# Engineering a nanobody against a Rieske domain

The surface covered by the nanobody consisted mostly of loops, with some adjoining strand and helix, and mixed exposed hydrophobic side chains with polar groups. It belonged to a Rieske domain-containing protein from an unclassified Alkalinema. Nothing was measured in the laboratory; all structures and effects on binding were predicted by a model.

Target sequence: MKRRNFLQWFGLGGLMVNLPTGLVAMLSGCKASVAEGFRKVGSIAELDEKGFFFQEYFTANPLLVVRQPKTPNTLTAVDPICTHQGCVVNWQKEKGAFVCPCHGAVFSPEGKVLQGPADRDLPTYPVELRGQEIWVSSR

Starting nanobody: QVQLQESGGGLVQAGGSLRLSCVASGRIDSINLLVWFRQAPGKERKFVAAIFRRRPTYAESVKGRFTISRDNAKNTVHLQMNSLKPEDTAVYYCHSFNFKTGEEYWGKGTQVTVSS

Residues are numbered sequentially along each chain, not by an antibody scheme. Initially, the binder's CDR1 loop met target Phe54, Glu56, Cys87 and Pro101, CDR2 reached from target Tyr57 to Gln85, and CDR3 covered target Phe54 and Val88 to Asn90. A script chose the substitutions, and each mutant was compared with its parent, the best design up to that point.

1. The S30A/R53P mutant's predicted affinity for the target decreased. In CDR1, alanine lacked the hydroxyl through which Ser30 had hydrogen-bonded to target Glu56. In CDR2, proline still lay against target Tyr57 but could not reproduce the bonds from Arg53 to the backbone of target Glu56 and Ala60. Either loss could have contributed.

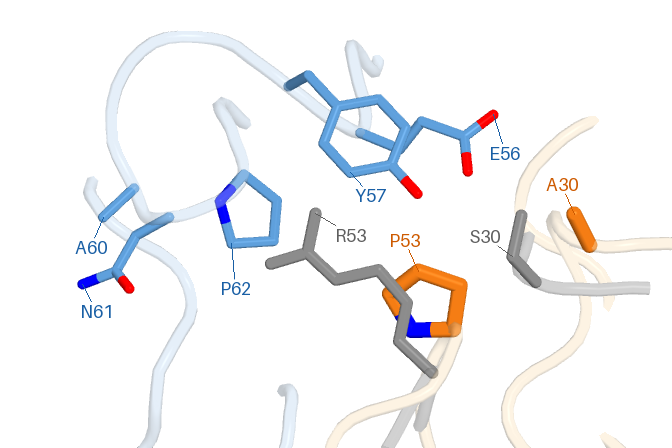
S30A/R53P near target Glu56, Tyr57 and Ala60, with old side chains in gray, new ones in orange and target residues in blue. The close-ups each come from a single predicted structure, whose polar contacts are dashed; the text counts only contacts that most of the models share.

2. F99S/G102L was predicted to render the binder far less potent at binding than the parent. In CDR3, Phe99 had covered target Phe54, Val88, Val89 and Asn90, whereas serine reached only Phe54. Binder Leu102 gained contact with target Phe52, apparently too little to make up for the missing ring.

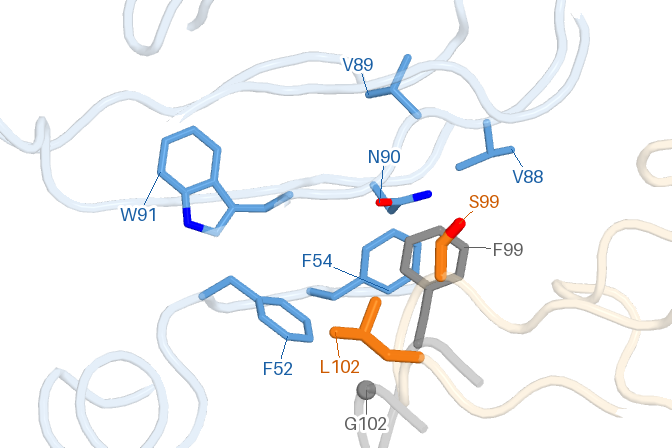
F99S/G102L beside target Phe52, Phe54, Val88 and Asn90.

3. For S30T/L33Q, computed binding was higher, and this mutant became the parent. In CDR1, Leu33 had rested on target Cys87 and Pro101; glutamine lay against Cys87 and Val88 and hydrogen-bonded to the Val88 backbone. Binder position 30 lost its bond to target Glu56, which formed a salt bridge with binder Arg53. An amide plausibly suited the exposed backbone better than a hydrocarbon, although neither substitution was tested alone.

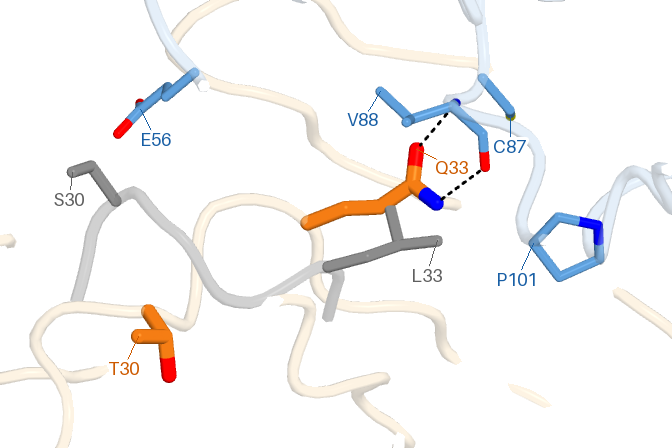
S30T/L33Q with target Glu56, Cys87, Val88 and Pro101.

4. When Q33R/F97K/F99Y was introduced into the parent, modelled binding declined sharply. The nanobody docked differently: Arg33 paired with target Glu56, Lys97 in CDR3 paired with target Asp79, and Tyr99 moved to target His84, Gln85 and Gly86. The new salt bridges seemed a poor exchange for the hold around target Val88.

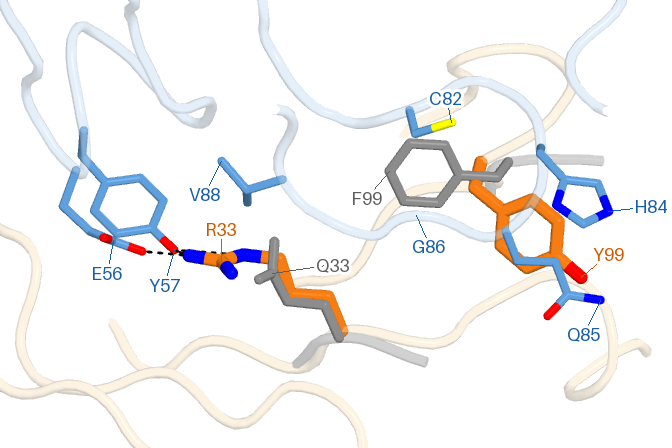
Q33R and F99Y near target Glu56, His84 and Gln85, with the old binder superimposed on the new pose.

5. With F52Q/F97N/G102R, predicted affinity fell steeply, and the binder could not be placed reliably. Its Phe52, in CDR2, had covered target Pro62, Ile81 and Val88, and its Phe97 had met target Phe52 and Asn90. Replacing these rings with amides probably removed useful nonpolar surface, though the arginine added to CDR3 may also have interfered.

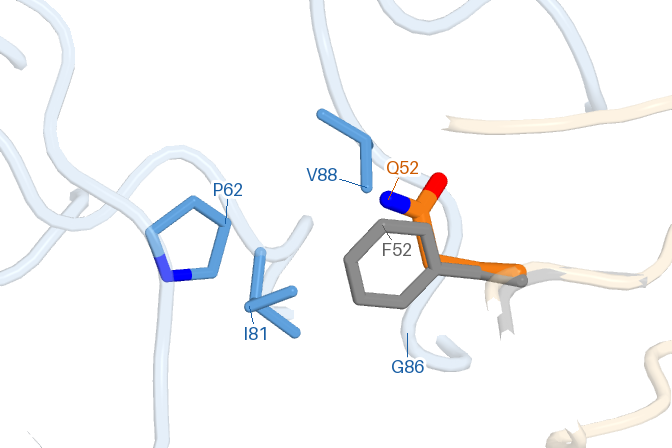
F52Q laid onto the earlier pose, beside target Pro62, Ile81 and Val88.

6. The F97I/N98I/T101N mutant's computed affinity decreased. Binder Ile97 stayed against target Asn90 but lost the ring's contact with target Phe52. The other CDR3 positions, 98 and 101, at most grazed the target before or after, so their contacts explained little.

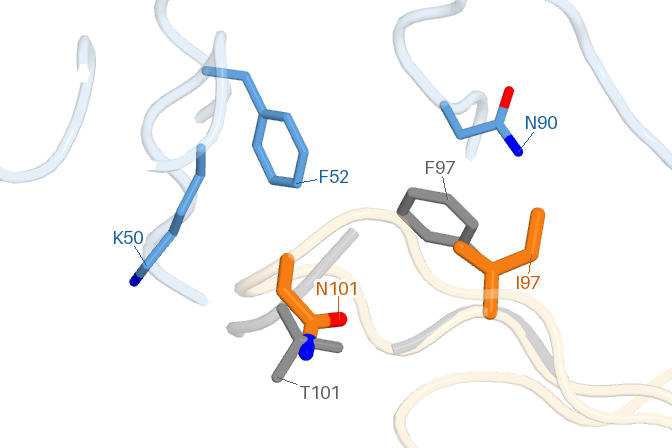
F97I and T101N near target Lys50, Phe52 and Asn90.

7. T57S/F99Y was expected to make the nanobody a weaker binder than the parent. Its Tyr99 added hydrogen bonds to the backbone of target Val88 and Val89. In CDR2, Ser57 kept threonine's bond to the target Gln85 backbone but no longer nestled against Gln85 and Cys87, and binder Phe52 lost touch with target Ile81. Losing the threonine methyl may have outweighed the added bonds.

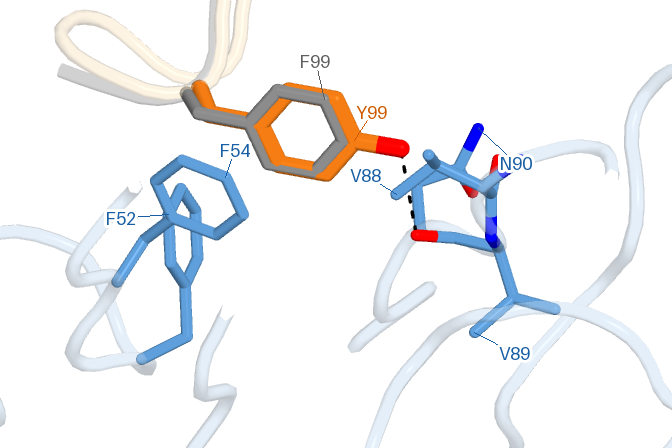
F99Y beside target Phe54, Val88, Val89 and Asn90.

8. For Q33H/K100G/G102Q, predicted binding was much lower. Binder His33 touched target Val88 without glutamine's bond to its backbone. In CDR3, Gly100 preserved a main-chain bond to target Lys50, and Gln102 gained contacts with target Lys50 and Phe52. The missing bond or an altered loop flexibility could have been responsible.

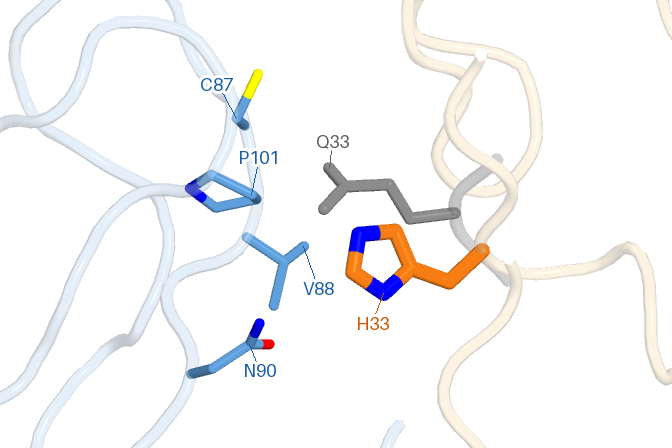
Q33H among target Cys87, Val88, Asn90 and Pro101.

9. When I31S/F97K/F99Y was introduced, modelled binding improved, and this mutant became the parent. In CDR1, Ile31 had lacked a stable partner, but serine hydrogen-bonded to target Glu56, as binder Thr30 now did too, while binder Arg53 gave up its salt bridge. In CDR3, Lys97 traded contact with target Phe52 for a hydrogen bond to target Asn90. Binder Tyr99 retained the ring's packing and bonded to target Asn90 and the Val88 backbone. Since F97K/F99Y had also appeared in mutant 4, any benefit from that pair seemed to depend on the accompanying CDR1 residues.

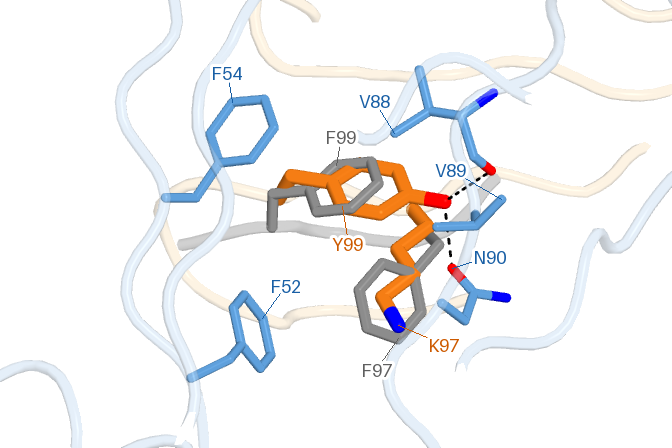
F97K and F99Y with target Phe52, Phe54, Val88 and Asn90.

10. With F52I/Y99K/G102S, computed affinity fell greatly. Binder Phe52 had spanned target Phe54, Pro62 and Val88, but isoleucine reached only Val88. Binder Lys99 kept tyrosine's hydrogen bonds yet no longer packed against target Asn90, and Ser102 stayed peripheral. Binder Lys97 and Lys100 also lost their bonds to the target. The aromatic rings probably supplied a fit that aliphatic chains could not.

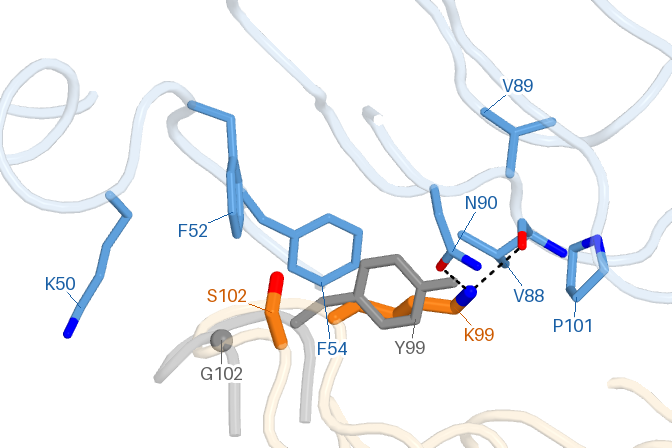
Y99K and G102S near target Lys50, Phe52, Phe54 and Asn90.

11. The T30S/Q33R/K100S mutant's predicted affinity decreased markedly, and its orientation on the target changed. Binder position 30 let go of target Glu56, position 33 moved from target Val88 to Ile81, and position 100 from target Lys50 to Arg120. Docking had also shifted in mutant 4, suggesting that a long, charged arginine fitted poorly in place of Gln33.

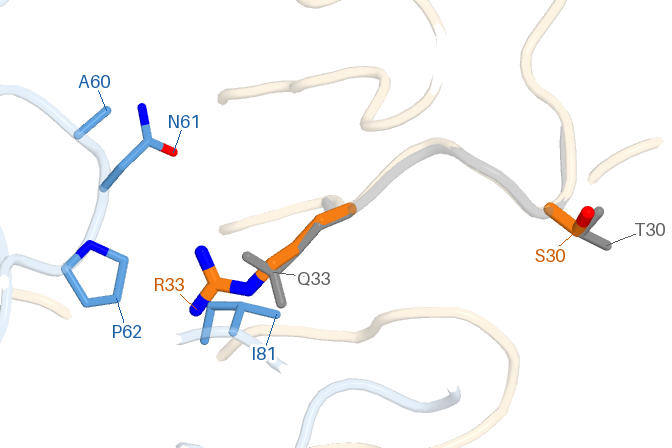
T30S and Q33R near target Asn61, Pro62 and Ile81, with the old binder superimposed on the new pose.

12. K97A/Y99E was predicted to leave the binder less potent at binding than the parent. Its Ala97 no longer reached target Asn90. Its Glu99 still lay on target Phe54 and Val88 but lost tyrosine's hydrogen bonds, perhaps because a carboxylate cannot act as a donor. The main-chain bond from binder Lys100 to target Lys50 also disappeared.

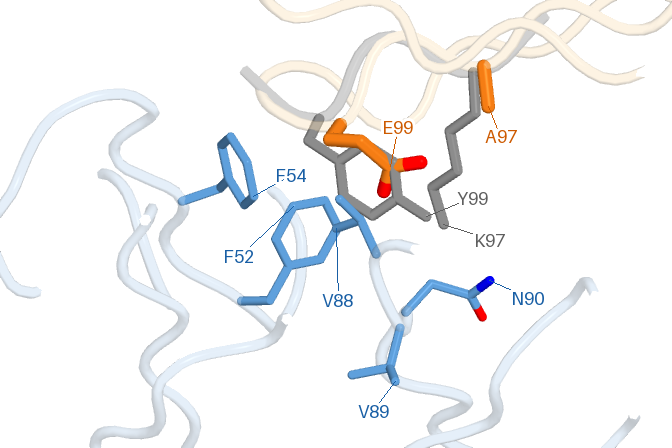
K97A/Y99E beside target Phe54, Val88 and Asn90.

13. For Q33N/T57A/K100A, modelled binding was far lower, and no dependable complex emerged. In the parent, these positions had bonded to target Val88, Gln85 and Lys50, respectively. Shortening the amide and removing the threonine hydroxyl may have loosened CDR1 and CDR2 together. Binder Lys100 had bonded through its main chain, which alanine retained.

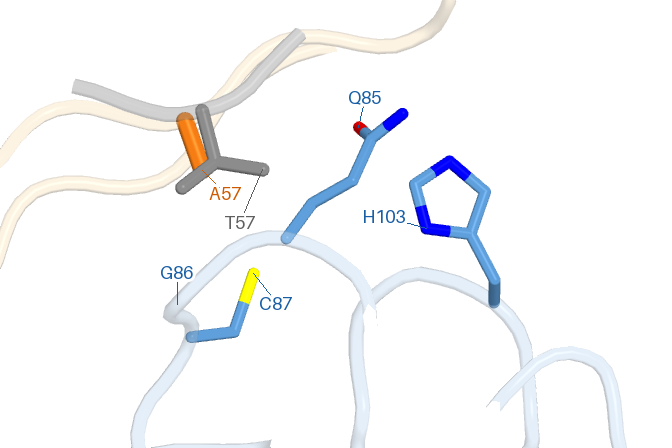
T57A with target Gln85, Gly86, Cys87 and His103.

14. When S31R/Q33W was introduced, predicted binding declined severely, leaving the binder's placement uncertain. Both substitutions put bulky side chains where smaller polar ones had bonded to target Glu56 and Val88. Crowding was a plausible cause, but there were no reliable contacts to confirm it.

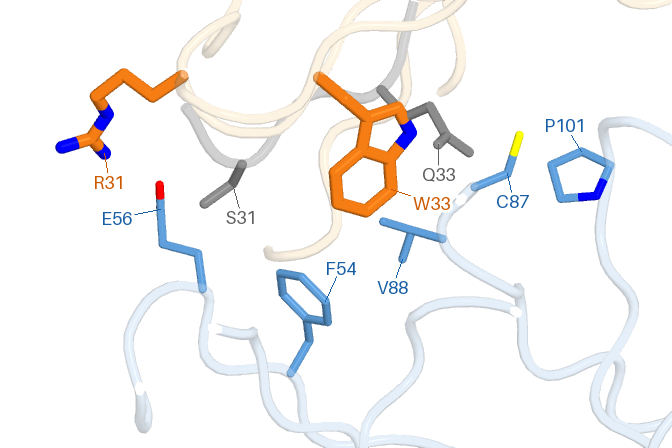
S31R/Q33W near target Phe54, Glu56, Cys87 and Val88.

15. With S31R/Y58F/Y99F, computed affinity fell. Binder Arg31 touched target Glu56 without serine's hydrogen bond, and Phe99 kept its packing but lost the bonds to target Val88 and Asn90. Position 58 in CDR2 remained marginal. A new salt bridge from binder Lys100 to target Glu46 apparently failed to offset the missing hydroxyls.

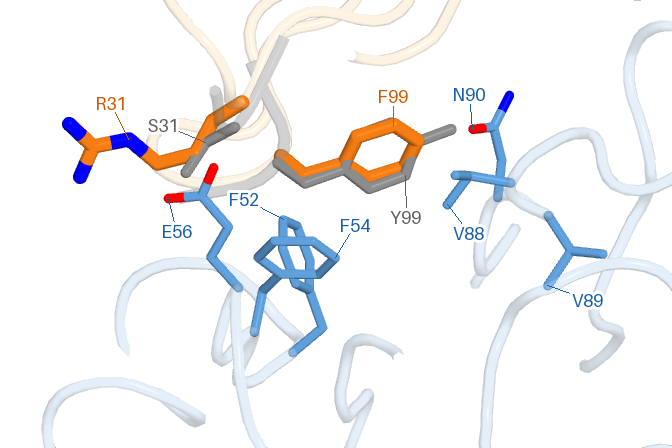
S31R and Y99F with target Phe54, Glu56, Val88 and Asn90.

16. The S31K/R53K mutant's predicted affinity decreased, although binder Lys31 and Lys100 formed salt bridges with target Glu56 and Glu46, respectively. Binder Lys53 bonded to the target backbone at Glu56 but no longer at Ala60. Arginine's branched guanidinium probably spanned this loop better than an amine, though the loss of Ser31 may also have mattered.

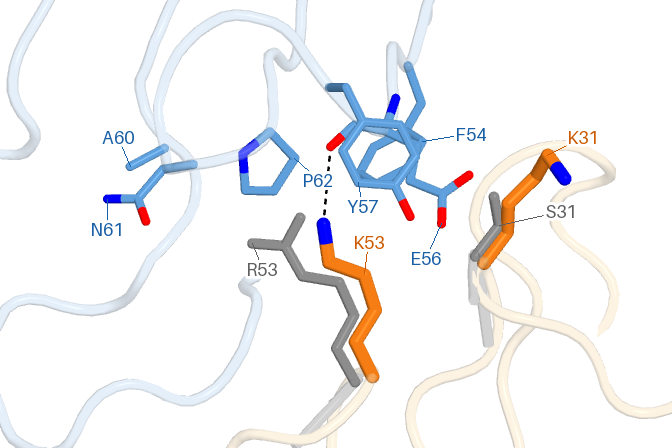
S31K/R53K beside target Glu56, Tyr57 and Ala60.

17. Y58L/Y99F was expected to make the nanobody bind less tightly than the parent. Its Leu58, like the tyrosine before it, only brushed target Gln85 and His103. Its Phe99 again lacked the bonds to target Val88 and Asn90, and binder Lys97 lost its own bond to Asn90. This pointed to the Tyr99 hydroxyl, although both Y99F mutants also altered position 58.

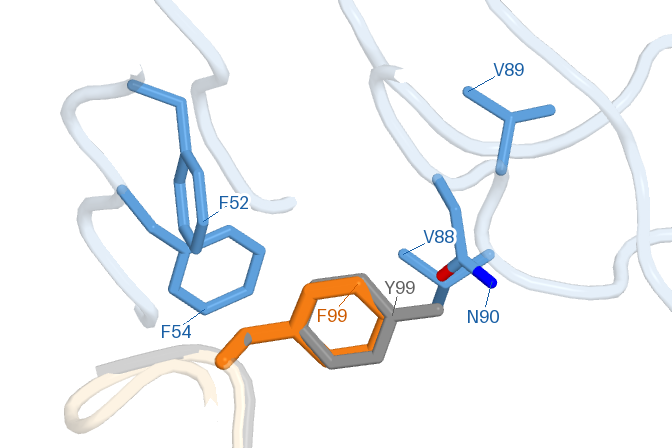
Y99F among target Phe54, Val88, Val89 and Asn90.

18. For R55G/A59L, modelled binding was much lower, with no trustworthy docking arrangement. In CDR2, Arg55 had leaned on target Gly86, and Ala59 had scarcely reached target His103. Such modest contacts did not explain so large a loss; a disturbed loop shape was one possibility.

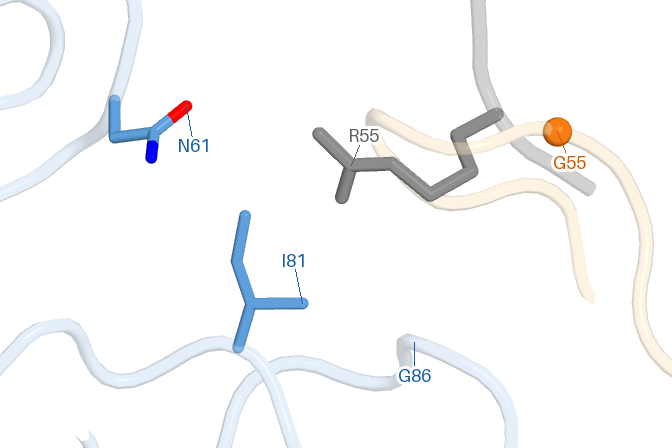
R55G near target Asn61, Ile81 and Gly86.

The best design overall was mutant 9, which carried S30T/I31S/L33Q/F97K/F99Y. It was predicted to bind far better than the starting nanobody, and its interface was modelled with confidence.

Final nanobody: QVQLQESGGGLVQAGGSLRLSCVASGRIDTSNQLVWFRQAPGKERKFVAAIFRRRPTYAESVKGRFTISRDNAKNTVHLQMNSLKPEDTAVYYCHSKNYKTGEEYWGKGTQVTVSS

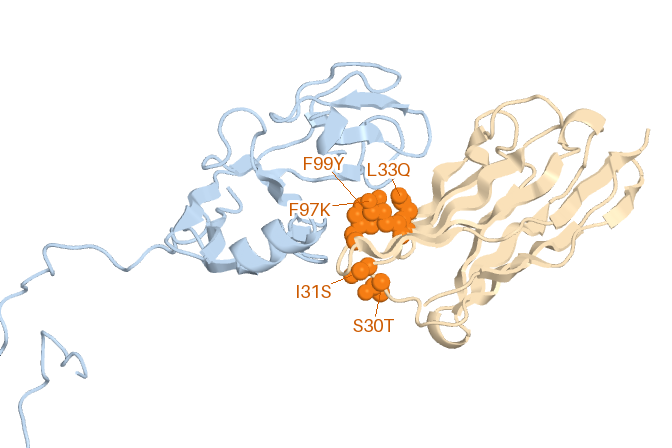
The final complex, with the target in pale blue, the binder in pale orange and side chains that differ from the start as orange spheres.

The predictions favored aromatic rings over the target's Phe54 and Val88 patch, surrounded by hydrogen bonds, often to the target backbone. Binder Phe52 and Tyr99 supplied the rings, with the tyrosine hydroxyl and the Gln33 amide engaging the backbone of target Val88. Small hydroxyl-bearing residues at binder positions 30 and 31 suited target Glu56, Arg53 spanned the target backbone at Glu56 and Ala60, Thr57 fitted target Gln85 and Cys87, and Lys97 met target Asn90. Framework Phe47, never varied, covered target Cys102 and His103.

Because substitutions always came in groups, these individual preferences remained inferences. The predictions disfavored mutants that replaced binder Gln33, placed long basic residues at 31, removed the rings at 52 or 99, or trimmed the CDR2 side chains at 53, 55 or 57. They gave no dependable reward for salt bridges gained at the expense of existing hydrogen bonds and packing.